Nanobody substitutions against a Clostridiaceae nucleotidyltransferase domain

A tyrosine stands out from a helix of the target, a nucleotidyltransferase domain-containing protein from Clostridiaceae, with hydrophobic side chains and polar loops nearby. The binder is a nanobody. Nothing here is measured in a lab: the structures are predicted, and a model judges every outcome.

Target sequence: MKAVEEVRADIIKKLNSEEFKSYVSNLAVRDVLLFGSTINGDFTEESDIDIAVLGTSKFSISEILRFELFLEDLLQRRIDVVDLNSETLDIFIKINILNTGKSIYTIDNNQYLYKFIDDVDWYYRENEHYFQCRRRDLLS

Starting nanobody: DVQLVESGGGLVQPGGSLRLSCAASESIFSAHFMAWYRQGPGEQRELVAVINSGGSSYYADSVKGRFTISRDNAKNMVYLLMSNLRPEDTAVYYCNRVLAEPWGQGTQVTVSS

Structure prediction before any mutation:
């Protein structure tokens, strides 16, 4: 228990480091979120680190892979980076990231992220009947 | 049981003020982003304001400058101070984590002369 919490705390410390901030400042990113087991209490020494990124547009596959490699080197474990602007990202996964995630980097005090959350909420509500039917079909 | 209770709504004249309160369980309040939403008669529910655990806030354009969201992390409370109320602010107001379900019963705000 204490050993796992020390590992988690070290990861958080490294995600606040000048090395991390310097790398991210050279990307066209506005916000970086931490989500998944690192923040939900299910974290183990073998857990992957789940990171979401938000820019004004979609990142290229190579940008995402290079960021994953950088983070793997920094954190010494497997990293999964999700682009919130990805057209293939499932809406329920996007909602879960935004609903449960924690902001760990922002260039504008989350102002762009808040607008993005508002846009996601509007999109979901505009299509709510469709999404409720889809969710029901997947669970039954 | 997880509890989420909105209160403080009522009938108020245009130009008036109200302060809404939201009491949340620890599990709900632990969320980094807490929000107020509203749903007017025959309208889609819309985001009104967001606040993160550090106090950074966001407002919909329709309420910017008139509404103030705040949170008291020690009491697990979120507040919405509404000033200079207009008839179009009439709605049921809901508190929750951003993008979360299910919703509570909300608190009715009615702005009418």
């Amino acid at each position: 228990m204490k050993a796992v919490e020390e590992v988690r705390a070290d990861i958080i410390k490294k995600l606040n480091s000048e090395e991390f901030k310097s790398y991210v400042s050279n990307l066209a990113v506005r916000d970086v979120l931490l989500f998944g087991s690192t923040i939900n209490g299910d974290f183990t020494e073998e857990s992957d680190i789940d990171i979401a990124v938000l820019g004004t547009s979609k990142f290229s596959i190579s940008e995402i892979l290079r960021f994953e490699l950088f983070l793997e080197d920094l954190l010494q474990r497997r990293i999964d980076v999700v682009d919130l602007n990805s057209e293939t990202l499932d809406i329920f996964i996007k909602i879960n990231i935004l609903n449960t995630g924690k902001s760990i980097y922002t260039i504008d005090n989350n102002q762009y992220l808040y607008k993005f959350i508002d846009d996601v909420d509007w999109y979901y509500r505009e299509n709510e009947h469709y999404f409720q039917c889809r969710r029901r079909d997947l669970l039954s | 049981d997880v509890q989420l209770v909105e209160s403080g709504g009522g009938l108020v004249q245009p130009g008036g003020s109200l302060r809404l309160s939201c009491a949340a369980s620890e599990s709900i309040f632990s969320a980094h982003f807490m929000a107020w939403y509203r749903q007017g008669p025959g309208e889609q529910r819309e985001l009104v304001a967001v606040i993160n655990s550090g106090g950074s806030s966001y407002y919909a354009d329709s309420v910017k400058g008139r509404f103030t969201i705040s949170r008291d992390n020690a009491k697990n409370m979120v507040y919405l101070l509404m000033s200079n109320l207009r008839p179009e602010d009439t709605a049921v107001y809901y508190c929750n984590r951003v993008l979360a379900e299910p919703w509570g019963q909300g608190t009715q705000v009615t702005v009418s002369s």

Numbering runs sequentially along each chain, without an antibody scheme. The tyrosine is target Y114. Every substitution is in the binder, and each trial is compared with the parent sequence, the best design so far.

Problem 1. What does H32D do in CDR1?

Solution. The variant ranks higher and becomes the parent sequence. Histidine lies against target K102 and S103. Aspartate keeps the K102 contact and hydrogen-bonds to the S103 backbone, which may suit this strand better.

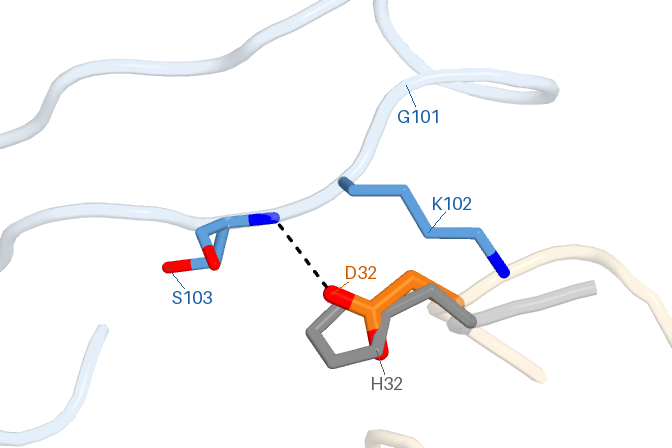
H32D beside target K102 and S103, with the old side chain gray, the new one orange and target residues blue. Each close-up shows one of several predicted models, with close polar atoms joined by dashes; some don't hold up in repeat predictions, and the text doesn't count them.

Problem 2. How do S56P in CDR2 and R97Y in CDR3 fare together?

Solution. They are a predicted loss and are dropped. Proline rests on target N109 but lacks serine's side-chain hydrogen bonds to N109 and Y114, a plausible cost. Position 97 only grazes target N99 either way.

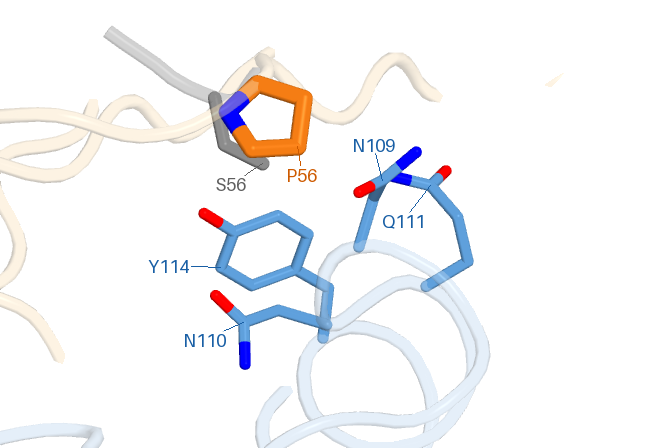
S56P with target N109, N110 and Y114.

Problem 3. What follows from V98F in CDR3?

Solution. The variant is expected to be a much weaker binder, so valine stays. Valine contacts target N99 and I117. Phenylalanine spreads across I95, L98, I117, V120 and D121, the patch that binder L99 occupies, and L99 loses L98 and I117. The ring appears to crowd out a well-fitted neighbor.

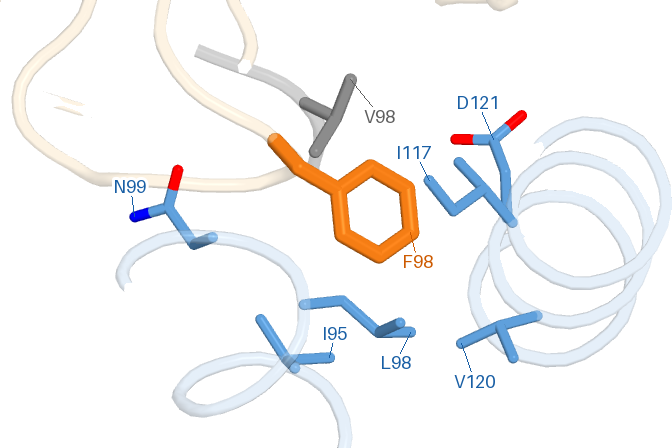
V98F among target I95, L98, I117 and V120.

Problem 4. What happens with N52P and S56M, both in CDR2?

Solution. The pair ranks lower and is discarded. Position 52 loses its hydrogen bond to target N110, and position 56 its side-chain bonds to N109 and Y114. Nonpolar replacements may suit this polar loop poorly, though either could be responsible.

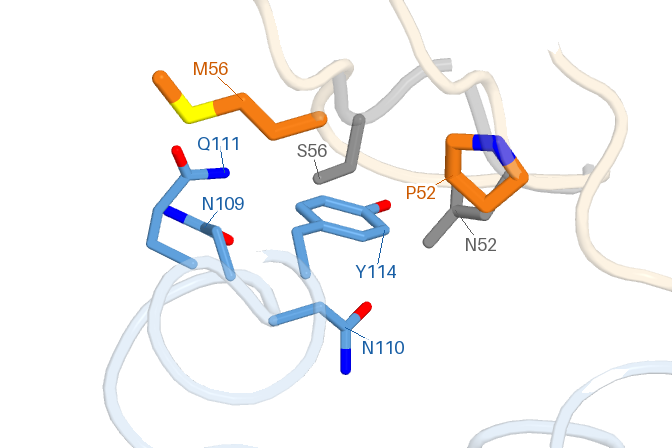
N52P and S56M near target N109, N110 and Y114.

Problem 5. What is the effect of E101D in CDR3?

Solution. The ranking is about level, and glutamate stays. The shorter aspartate gives up a salt bridge to target R135 but escapes the like charge of E128. The two effects may cancel.

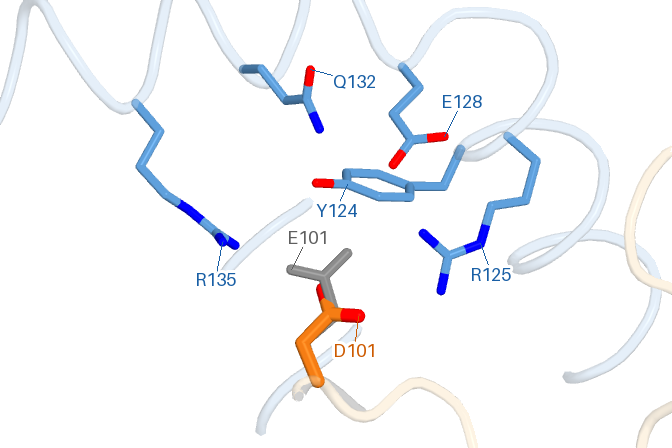
E101D near target R125, E128 and R135.

Problem 6. How does the model judge F33Y in CDR1 with S57N in CDR2?

Solution. It finds the variant less likely to bind, and neither is kept. Phenylalanine packs against target L33, L113 and Y114. Tyrosine retains only Y114 and bonds to the S103 backbone, while binder D32 loses its own bond there. Position 57 keeps its backbone bond to target Q111, so the added hydroxyl at 33 is the likelier cause.

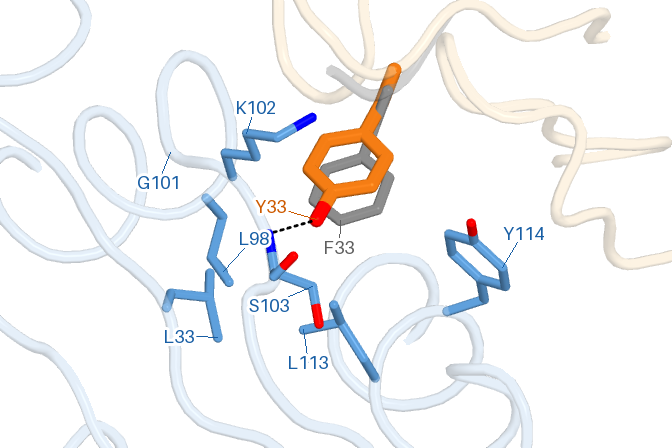
F33Y with target L33, S103, L113 and Y114.

Problem 7. What comes of combining D32F and S57D?

Solution. Predicted binding hardly changes, so the parent sequence stands. Phenylalanine lies against target K102 and S103 without aspartate's hydrogen bond, and position 57 still meets Q111 through its backbone. That aspartate bond seems dispensable, unless S57D compensates.

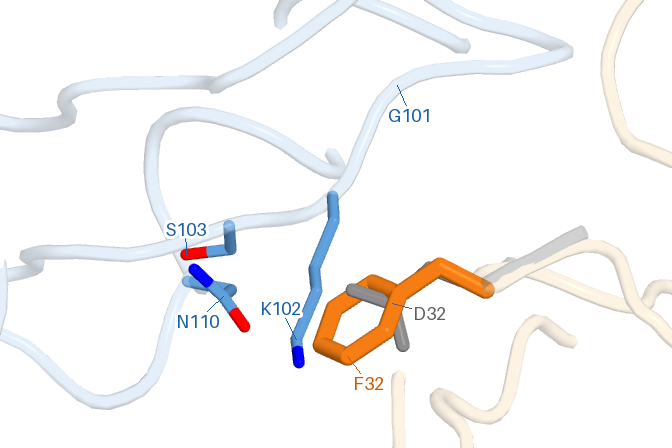
D32F beside target K102 and S103.

Problem 8. Where do Y58F in CDR2 and A100G in CDR3 leave the design?

Solution. It ranks about the same, and neither is adopted. Both rings at 58 pack against target Y114 and K115, suggesting that the hydroxyl is optional. Alanine and glycine alike only brush target N99.

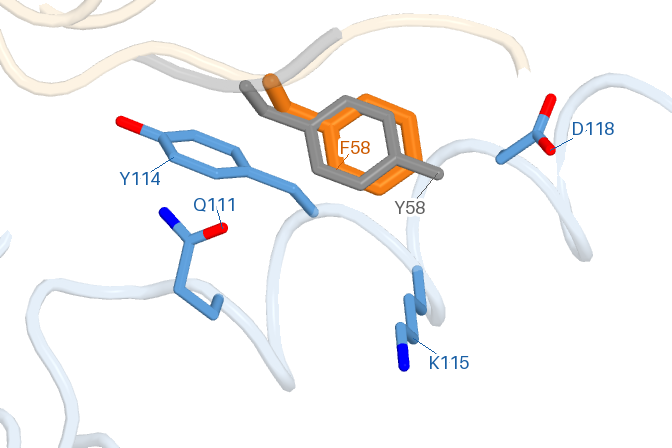
Y58F with target Y114, K115 and D118.

Problem 9. What do S56T and L99H do together?

Solution. They are a large predicted loss and are rejected. The model cannot place the variant reliably, so its contacts are unknown. In the parent sequence, binder L99 nestles among target I95, L98, I117 and V120, where polar histidine would probably fit poorly. Threonine could also disturb the hydrogen bonds at 56.

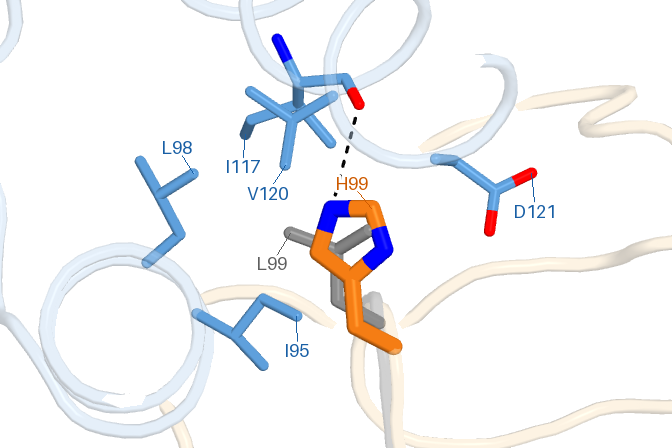
L99H with target I95, L98, I117 and V120.

Problem 10. How does CDR2 respond to S56R with Y58H?

Solution. The combination is computed to be strongly unfavorable and is set aside. Arginine still bonds to target N109 but loses serine's bonds to the N109 backbone and the Y114 side chain. Histidine keeps Y114 and loses K115, and binder S57 lets go of Q111. The loop seems less well seated, with neither substitution isolated.

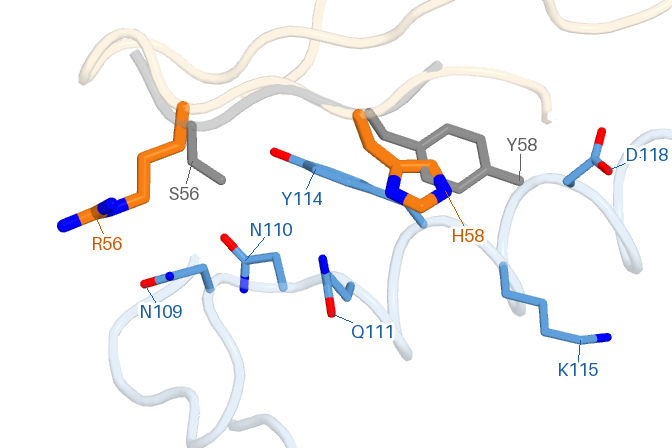
S56R and Y58H near target N109, Y114 and K115.

Problem 11. What results from N52H with R97K?

Solution. This is a predicted gain, and both enter the parent sequence. Histidine trades asparagine's hydrogen bond to target N110 for packing against S103, while binder F33 picks up N110 and Y58 leaves K115. Lysine, like arginine, only skims target N99 and T100. The new packing may help, but neither substitution is tested alone.

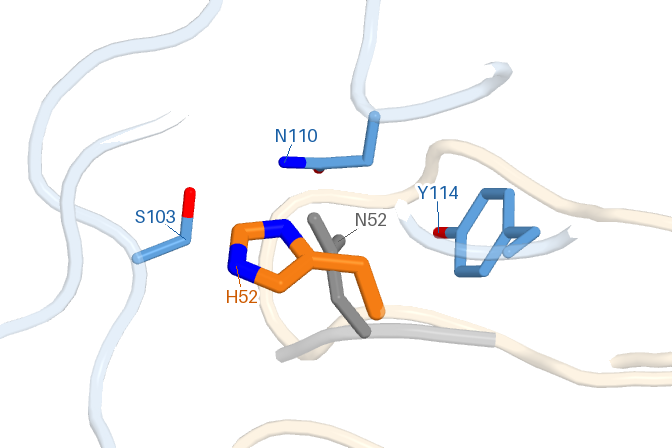
N52H with target S103, N110 and Y114.

Problem 12. What does Y58V do?

Solution. Binding becomes far less likely, by the model, so tyrosine stays. In this parent sequence it packs on target Y114 and hydrogen-bonds to D118, whereas the valine variant has no dependable placement. Since phenylalanine was tolerated and histidine was part of a large loss, a broad, mostly nonpolar ring seems to be what counts.

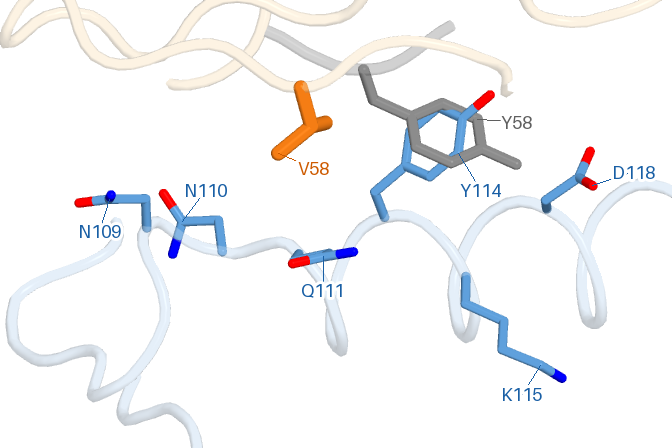
Y58V near target Y114 and D118.

Problem 13. How does S57T compare?

Solution. It is computed to be neutral and is not carried forward. Either residue bonds to target Q111 through its backbone, which probably leaves the side chain little to do.

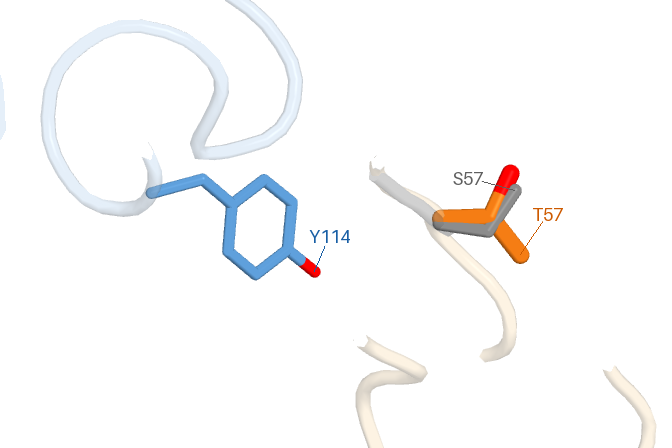
S57T near target Y114.

Problem 14. What is the outcome of K97R with A100Q?

Solution. The variant is expected to be a stronger binder and becomes the parent sequence. Both positions had only grazed target N99; now the restored arginine packs against it and glutamine hydrogen-bonds to it. Longer polar side chains plausibly reach this amide better, though the credit cannot be divided. Contacts also shift elsewhere, with binder F33 gaining target I117 and framework Q44 and E46 gaining E128 and R125, respectively.

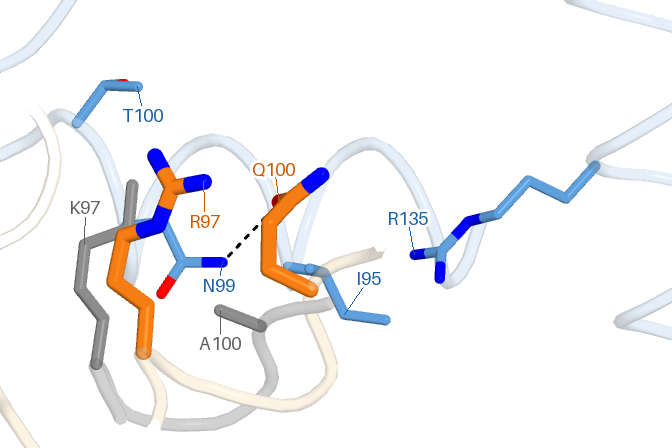
K97R and A100Q around target N99 and T100.

Problem 15. How do F33S and I51M fare?

Solution. The pair ranks far lower and is dropped, with no trustworthy arrangement of the complex. Binder F33 covers target L113, Y114 and I117, while I51 hardly reaches Y114. Swapping that ring for a small, polar serine is the likelier cause, although methionine could disturb CDR2.

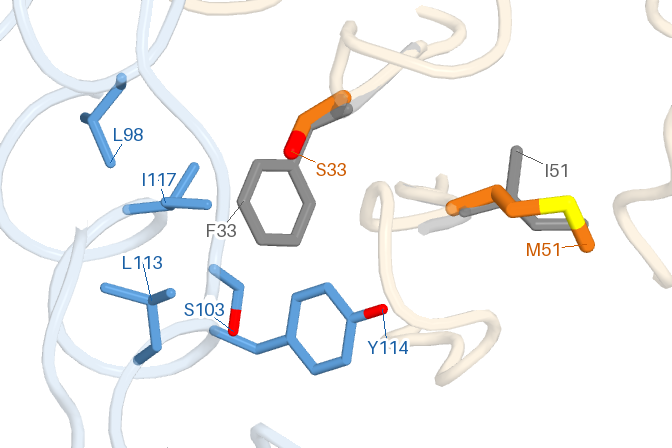
F33S and I51M laid onto the earlier design's pose, near target L113, Y114 and I117.

Problem 16. What happens when S57T and V98F are combined in this parent sequence?

Solution. The predicted loss is large, and neither is kept. Threonine 57 gains a backbone bond to target Q111. Phenylalanine 98 again extends over I95, V120 and D121, and the framework loses its contacts with R125 and E128. The earlier single substitutions point to V98F, whose bulk may shift the nanobody.

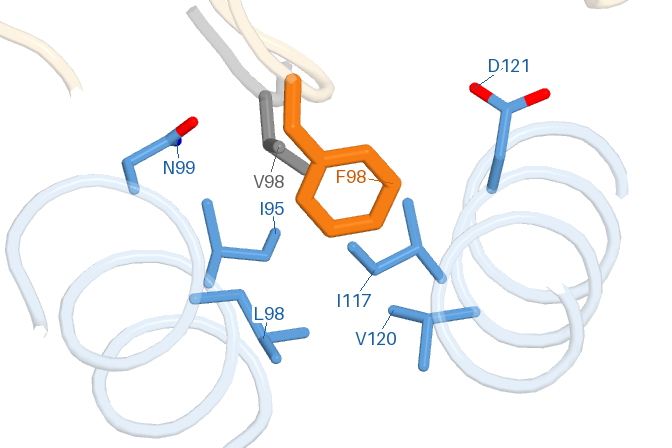
V98F among target I95, L98, I117 and V120.

The best design comes from trial 14. It carries H32D, N52H and A100Q, ranks far higher than the start, and has a confidently predicted interface.

Final nanobody: DVQLVESGGGLVQPGGSLRLSCAASESIFSADFMAWYRQGPGEQRELVAVIHSGGSSYYADSVKGRFTISRDNAKNMVYLLMSNLRPEDTAVYYCNRVLQEPWGQGTQVTVSS

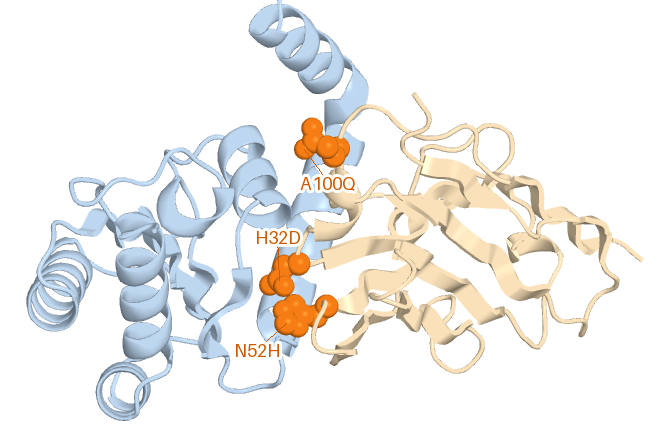
The final complex, target pale blue and binder pale orange, with side chains that differ from the start as orange spheres.

The predictions favor a binder that surrounds target Y114 with phenylalanine at 33, a tyrosine or phenylalanine ring at 58, and a small hydrogen-bonding serine at 56 that also reaches N109. Against the hydrophobic patch of target I95, L98, I117 and V120, they favor compact valine at 98 beside leucine at 99. At the edges, the preferred design has aspartate at 32 and histidine at 52 by target S103, and arginine at 97 and glutamine at 100 by target N99. Positions 57 and 101 tolerate conservative changes.

The clearest things to avoid, by the model, are phenylalanine at 98 and valine at 58. Replacing F33, S56 or L99 also looks risky, although that evidence comes only from paired substitutions.